A tyrosine sits on the edge of a β-strand in the target, a thioesterase domain-containing protein, offering a partner both its backbone and its ring. The 78-residue minibinder considered here lays its first strand alongside that edge and rests a helix on the neighbouring surface. All structures and effects on binding are computed, and none has been measured.

Target sequence: MEVRTHRLADRNLVGEVVEAEEGYARIVLKTTKQMAVDELGLVHGGFTFGAADLAAMVAVNHPNVVLYRAEVRFTAPVRAGEVITAEARVEEREGRKVRVNVVAKTDRTVLEGVMHCYIPEKHVLEK

Starting binder: NLEDSLIIEIKDIERLDDDAFARNFRIVSESVWMGAQPGKHYRFDIIPVWSKRDGKVEKFIVKVYDENGNLIDEIEYR

Predicted structure:
Amino acid sequence: MEVRTHRLADRNLVGEVVEAEEGYARIVLKTTKQMAVDELGLVHGGFTFGAADLAAMVAVNHPNVVLYRAEVRFTAPVRAGEVITAEARVEEREGRKVRVNVVAKTDRTVLEGVMHCYIPEKHVLEK
Amino acid sequence: NLEDSLIIEIKDIERLDDDAFARNFRIVSESVWMGAQPGKHYRFDIIPVWSKRDGKVEKFIVKVYDENGNLIDEIEYR
């Protein structure tokens, strides 16, 4: 399946698309020391969120897709060197709004929730 | 619910034109970076403010709430 969004996103910072089907995506992000916020190796939650977000955007798979609402829980910390697997599944489409369930895991769930996506008529950088 | 650790919402999304959405992209990204803290609970409401003069979005106000619903920050984006 052709991925039509986030084509230039750096796989080392946001993750690699390892599976994509209509309404579904799976992302793998290998975390690194650059993502850590302290000497114990705590990965900033922005990277965990970023993997889940990429999964949701690919699951919707529209070049103009953007996130307009997120309701997520960070359910466990991530230590640098751990691998995050994020999965997203479209639950509902209503007009230009798409509701997407997300989960991210290492050996345990680290994020779960809902990404509310919107498909504007034009790409947000177009006039 | 104390189980929600990050909620981000753009108010009045049906009224935003595509130019307003371009300005909003940065606000969502910054809200994620501020709120993505394990063990913390934040809600970010991104509120467009409409110009009386031309009817377009003049600015966005971001209201940040903790898990108890207390307003803990307010950020203006032009």

Binder Leu6, Ile8 and Ile10 form backbone hydrogen bonds with target Val72, Ala70 and Tyr68, the tyrosine in question. From the binder's helix, Phe21 reaches target Val66, Tyr118 and Val124, while Trp33 lies against target His44, Gly46 and Phe47. Each step edits the current lead, initially this starting binder, and is judged against it.

The first step combines Leu6→Lys and Ile8→Glu in the binder's first strand. Both original residues join the backbone pairing, and Leu6 also nestles against target Phe49, Val72 and Phe74. The variant is predicted to bind the target worse and is set aside. No reliable bound arrangement emerges. Charges are probably costly on this nonpolar face, though the two effects cannot be separated.

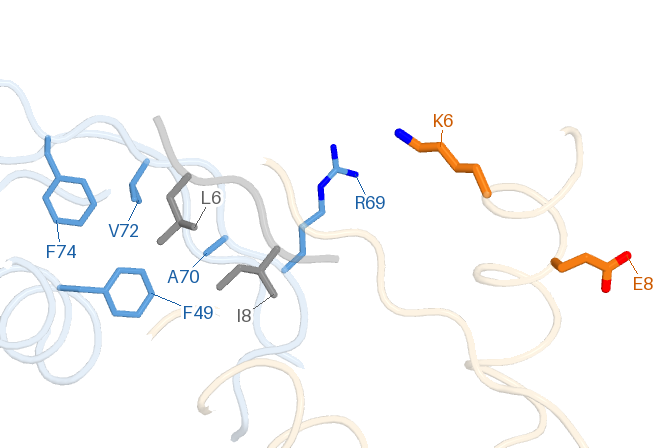
Leu6→Lys and Ile8→Glu overlaid on the current lead's pose, with old side chains gray, new ones orange, and target Phe49, Arg69, Ala70, Val72 and Phe74 blue. Throughout, dashed lines are the polar contacts of just the one model drawn; only those that persist from model to model count as bonds in the text.

Ile8→Val shortens the residue whose backbone pairs with target Ala70. With this edit, the binder is expected to bind about as tightly, and the current lead stands. Valine keeps the hydrogen bond, which suggests that isoleucine's extra methyl group contributes little.

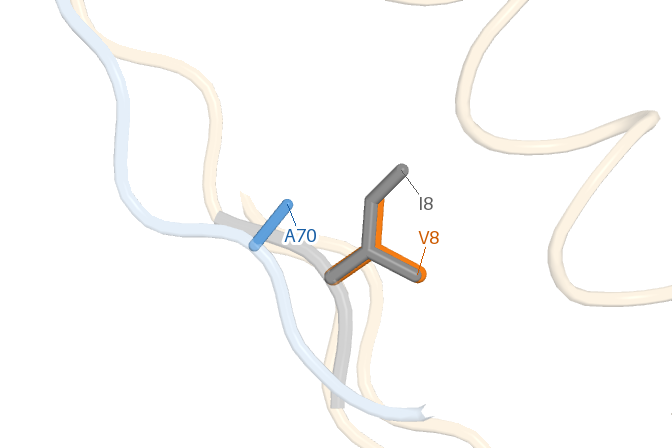
Ile8→Val opposite target Ala70.

Leu6→Val trims the side chain lying against target Phe49, Val72 and Phe74. If you make this edit, predicted binding goes down, so leucine stays. The variant cannot be placed on the target with confidence. Valine is shorter and branches nearer the backbone, so it may fill the space poorly despite being nonpolar.

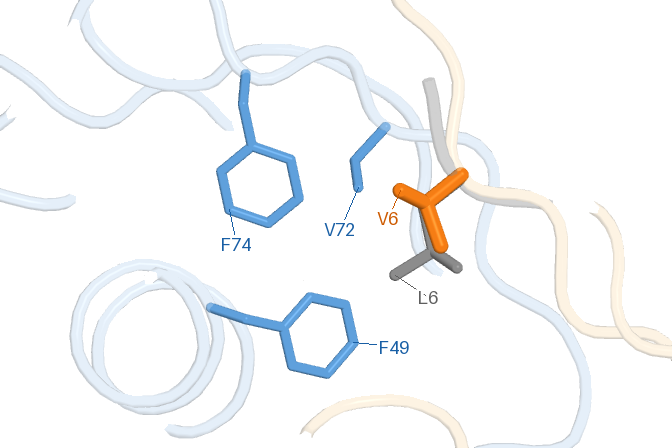
Leu6→Val beside target Phe49, Val72 and Phe74.

Leu6→Ile alters the same strand position, together with Ala36→Phe in a binder loop. The alanine touches target Gly45 and Phe74 and shares a backbone hydrogen bond with that glycine. Modelled binding deteriorates versus the current lead, and neither edit is kept. The bound geometry is uncertain. Early branching at position 6 or crowding at position 36 could each be responsible.

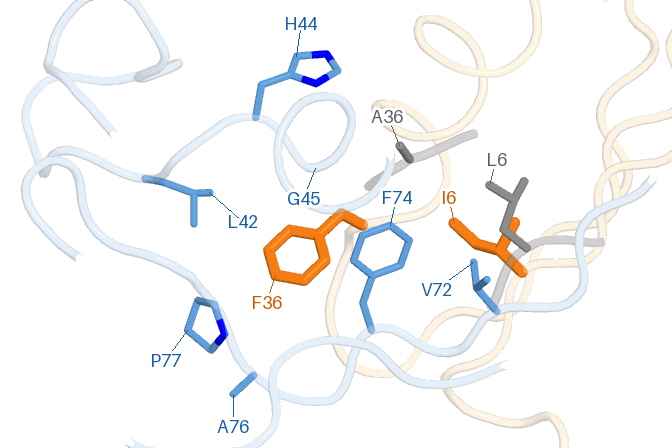
Leu6→Ile and Ala36→Phe with target His44, Gly45, Val72, Phe74 and their neighbours.

Ala22→Tyr enlarges a helix residue that rests on target Val124. Binding drops, according to the model, and alanine is retained. There is no dependable complex to inspect, but a phenol ring may simply be too large where a methyl group already reaches the target.

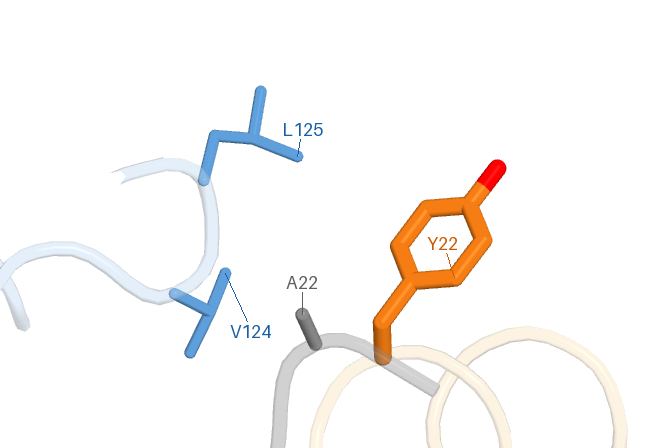
Ala22→Tyr near target Val124 and Leu125.

Ser5→Met replaces a first-strand residue that hydrogen-bonds to the backbone of target Phe74. The Ser5→Met variant is predicted to bind about as well and is not carried forward. Methionine gives up that bond and lies along target Val72 and Arg73, apparently an even trade of a polar contact for packing.

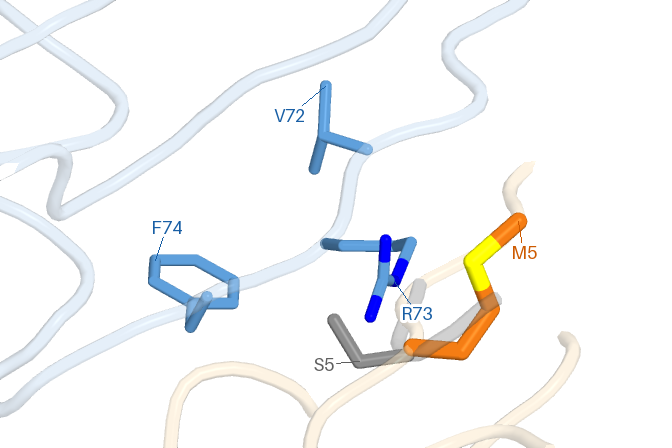
Ser5→Met alongside target Val72, Arg73 and Phe74.

Val28→Phe changes a helix residue that only grazes target Leu67. With this edit, the binder is expected to bind more tightly, and the variant becomes the current lead. The ring spreads over target Leu67, Tyr68 and Arg69, probably filling space that valine leaves open. Elsewhere, binder Asp4 gains a backbone hydrogen bond with target Phe74 and binder Phe21 meets target Pro120, although binder Lys11 comes near the similarly charged target Arg69.

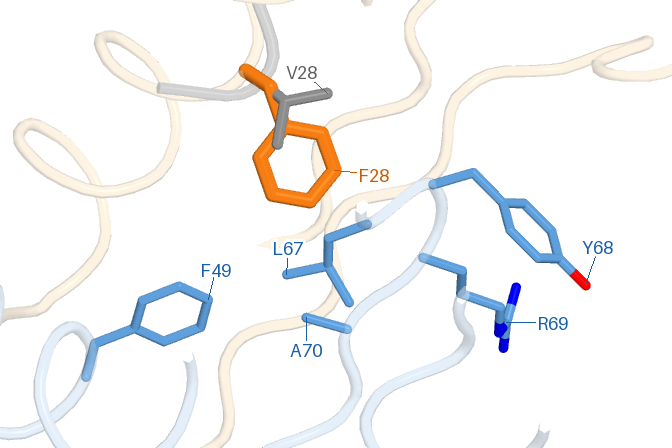
Val28→Phe among target Phe49, Leu67, Tyr68, Arg69 and Ala70.

Ile8→Trp puts an indole on the strand residue paired with target Ala70. If you make this edit, computed binding goes down, so isoleucine remains. Tryptophan keeps the backbone bond and reaches target Leu67, Tyr68 and Arg69, the very residues that binder Phe28 covers. Nearby packing shifts: binder Leu6 and Phe28 gain contact with target Phe49, and Leu6 leaves target Phe74. The two large rings plausibly compete for one patch, so added contact need not mean a better fit.

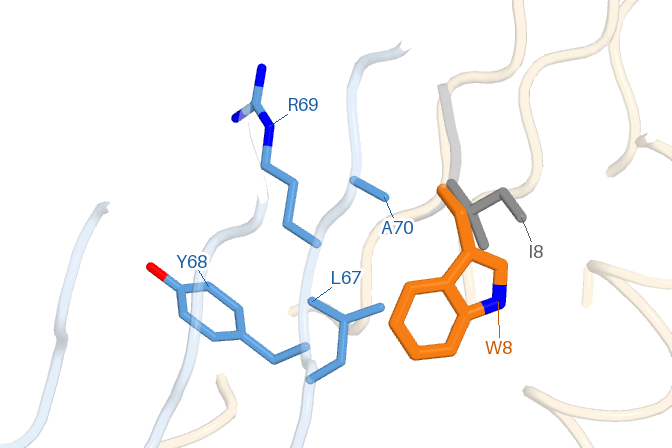
Ile8→Trp with target Leu67, Tyr68, Arg69 and Ala70.

Ile13→Lys falls in the loop after the first strand, where isoleucine touches target Tyr68 and Tyr118. Predicted binding weakens relative to the current lead, and the edit is dropped. Lysine still meets target Tyr68 but loses Tyr118 and sits close to target Lys97, while binder Phe21 slips off target Pro120. Lost packing and repulsion between positive charges probably both contribute.

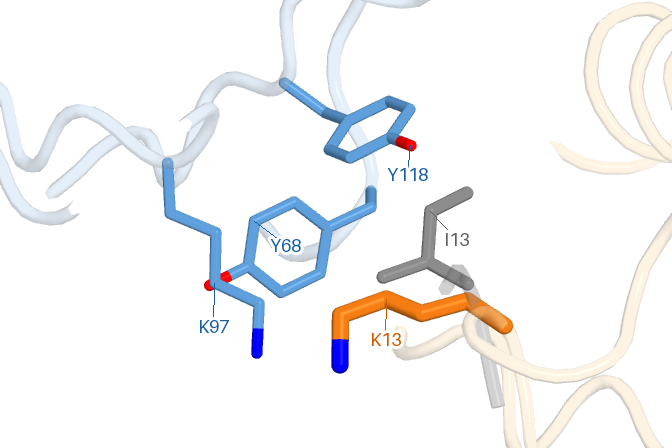
Ile13→Lys near target Tyr68, Lys97 and Tyr118.

The next step pairs Val32→Phe in the helix with Ala36→Leu in the loop beyond it. The valine contacts target Phe49, and the alanine target Gly45 and Phe74. Binding falls in the model, leaving the current lead unchanged. The new phenylalanine adds target Gly46 and the new leucine target His44, and binder Asp18 forms a salt bridge with target Lys122. However, binder Trp33 loses target Phe47 and binder Leu6 loses target Phe74. Bulk at one or both positions seems to displace neighbours that were already well seated.

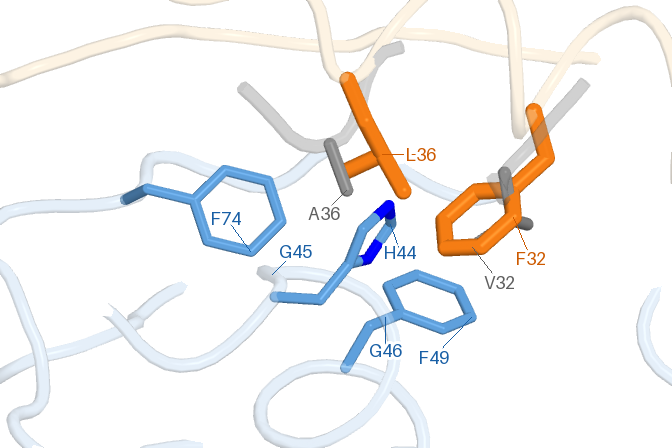
Val32→Phe and Ala36→Leu against target His44, Gly45, Gly46, Phe49 and Phe74.

Asp18→Gly and Phe25→Gln come together. The aspartate, in a loop, leans on target Lys122, while the phenylalanine, in the helix, has no consistent target contact. The variant is predicted to bind the target better and takes over as the current lead with both edits. Gln25 settles against target Val66, Gly18 just brushes target Val124, and binder Glu14 shifts its packing from target Lys97 to Tyr118. Binder Lys11 also no longer lies close to target Arg69. Glutamine's new contact or glycine's backbone freedom may improve the seating, but neither can be credited alone.

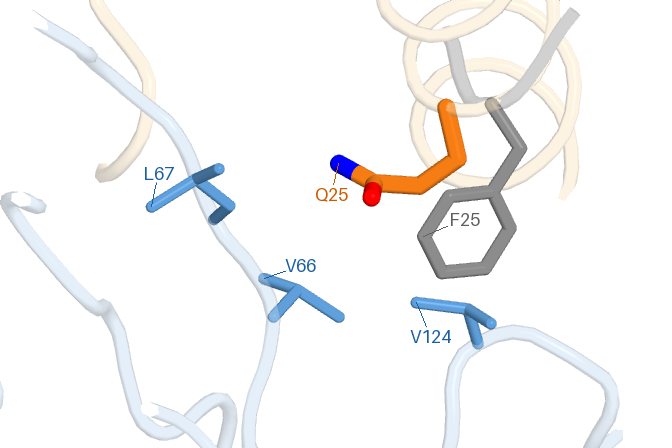
Phe25→Gln beside target Val66, Leu67 and Val124.

Ile7→Val and Glu9→Pro both lie in the first strand, where the isoleucine touches target Glu71 and the glutamate forms a salt bridge with target Arg69. With these edits, the binder is expected to bind far less tightly, and both are discarded. The model finds no convincing complex. Proline is the likelier cause, since it removes the charge, lacks an amide hydrogen and tends to distort strands, although its effect is not isolated.

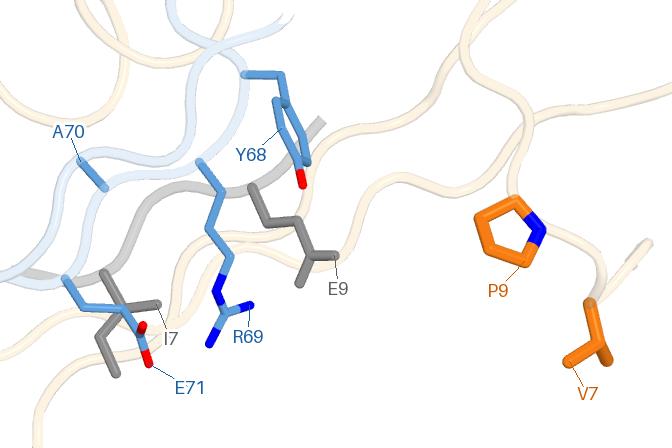
Ile7→Val and Glu9→Pro overlaid on the current lead's pose, with target Tyr68, Arg69, Ala70 and Glu71.

Glu74→Ile alters the binder's fourth strand, at a residue with no lasting contact with the target. If you make this edit, predicted binding stays put, as does the current lead. Isoleucine makes no steady contact either, presumably because the position lies outside the interface.

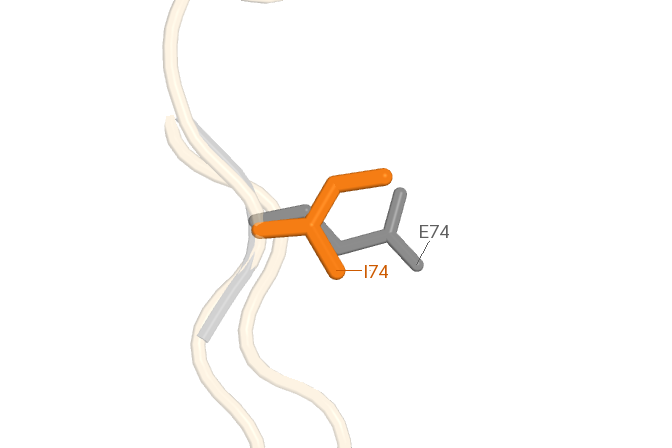
Glu74→Ile in the binder, with no target residue near enough to draw.

Ile10→Phe changes the strand residue that both hydrogen-bonds to the backbone of target Tyr68 and rests against it. Computed binding deteriorates versus the current lead, so isoleucine is kept. Phenylalanine preserves both interactions, but binder Phe21 loses target Pro120 and binder Glu14 moves its packing from target Tyr118 back to Lys97. The local contacts do not explain the result, though the larger ring may unsettle the adjoining loop and helix.

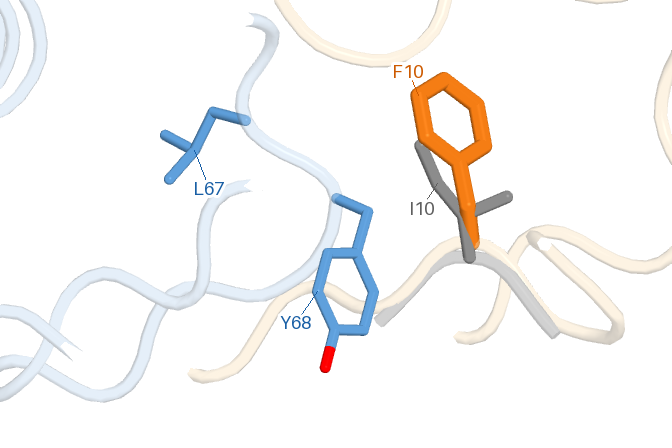
Ile10→Phe next to target Leu67 and Tyr68.

Glu9→Lys reverses the charge of the strand residue salt-bridged to target Arg69. Binding drops, by the model's estimate, and glutamate stays. Lysine still lies against the arginine but cannot form the bridge, which points to the negative charge as the useful feature here.

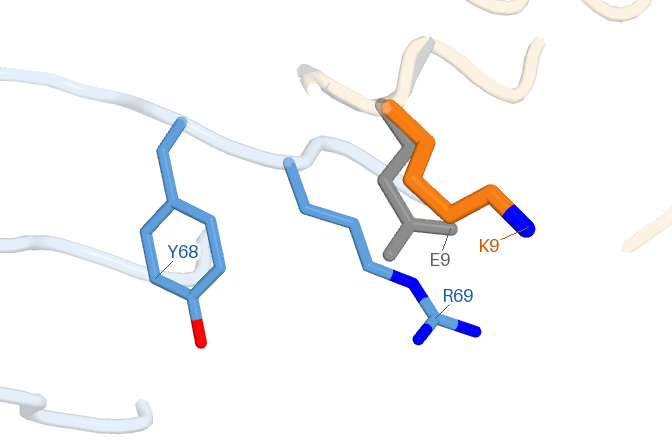
Glu9→Lys facing target Tyr68 and Arg69.

Glu14→Leu is combined with Phe21→Thr. The loop glutamate forms a salt bridge with target Lys97 and touches Tyr118, while the helix phenylalanine sits among target Tyr118, Pro120 and Val124. The variant is predicted to bind the target far worse and goes no further. Its placement on the target is unresolved. Threonine probably cannot cover the ring's nonpolar patch, and losing the acid may add to the cost.

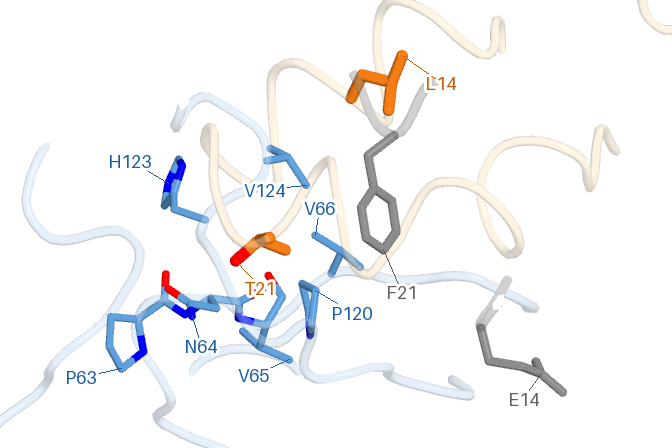
Glu14→Leu and Phe21→Thr overlaid on the current lead's pose, with target residues including Val66, Pro120, His123 and Val124.

Ile8→Leu and Glu14→Asp revisit the strand residue paired with target Ala70 and the loop residue that meets target Lys97 and Tyr118. With these edits, the binder is expected to bind about as tightly, and the current lead is retained. Leucine keeps the backbone bond, while aspartate touches target Tyr118 but loses the salt bridge. Unless the edits offset each other, that bridge appears dispensable, which would point to Phe21 as the larger loss in the preceding step.

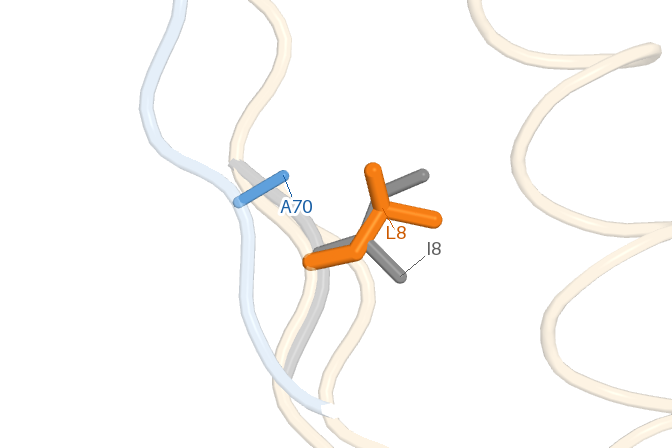
Ile8→Leu opposite target Ala70.

Asp4→Ser sits at the start of the first strand, where aspartate rests against target Phe74 and pairs with its backbone. If you make this edit, predicted binding goes up sharply, and the variant becomes the current lead. Serine keeps the backbone bond, yet neither it nor binder Leu6 now packs against target Phe74. The contacts do not account for the gain. One possibility is that a small neutral side chain is easier to withdraw from water than a carboxylate.

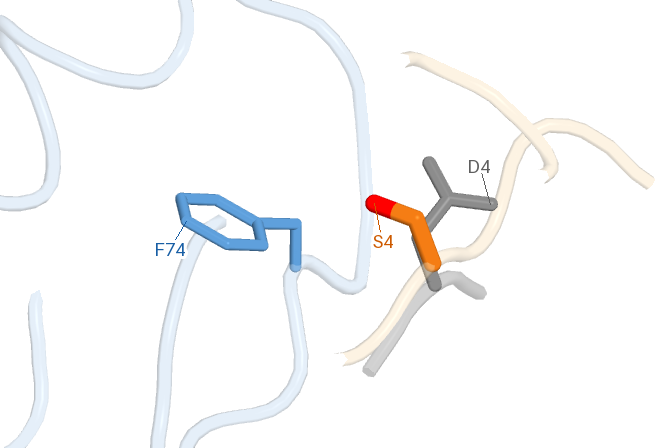
Asp4→Ser beside target Phe74.

The best design of the series carries Asp4→Ser, Asp18→Gly, Phe25→Gln and Val28→Phe. It is predicted to bind far better than the starting binder, and its interface is modelled with confidence.

Final binder: NLESSLIIEIKDIERLDGDAFARNQRIFSESVWMGAQPGKHYRFDIIPVWSKRDGKVEKFIVKVYDENGNLIDEIEYR

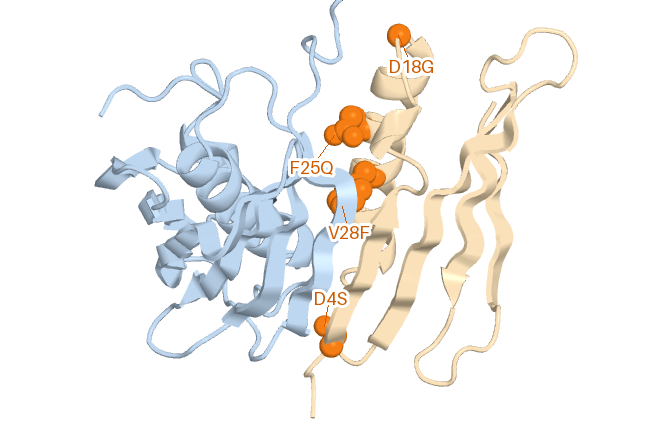
The whole final complex, with the target pale blue, the binder pale orange and the side chains that differ from the start as orange spheres.

For this target, the predictions favor a regular strand whose positions 4, 6, 8 and 10 pair with the backbone of target Phe74, Val72, Ala70 and Tyr68. Along it they prefer serine to aspartate at 4 and isoleucine to phenylalanine at 10, and accept any of isoleucine, valine or leucine at 8. Leucine fares best at 6, even though only its backbone bond persists in the final interface. Position 9 is best served by an acid facing target Arg69.

Beyond the strand, the predictions favor well-fitted nonpolar side chains: binder Ile13 against target Tyr68 and Tyr118, binder Phe21 among target Tyr118, Pro120 and Val124, and binder Phe28 across target Leu67 to Arg69. Binder Trp33, never varied, covers target His44, Gly46 and Phe47, with the compact binder Val32 and Ala36 close by. Glycine at 18 and glutamine at 25 are supported as a pair.

The predictions disfavor lysine at binder positions 9 and 13, valine at 6, and large rings at 8, 10 and 22. On the weaker evidence of paired edits, they also argue against charges at 6 and 8, proline within the strand, a small polar residue at 21, and extra bulk at 32 and 36.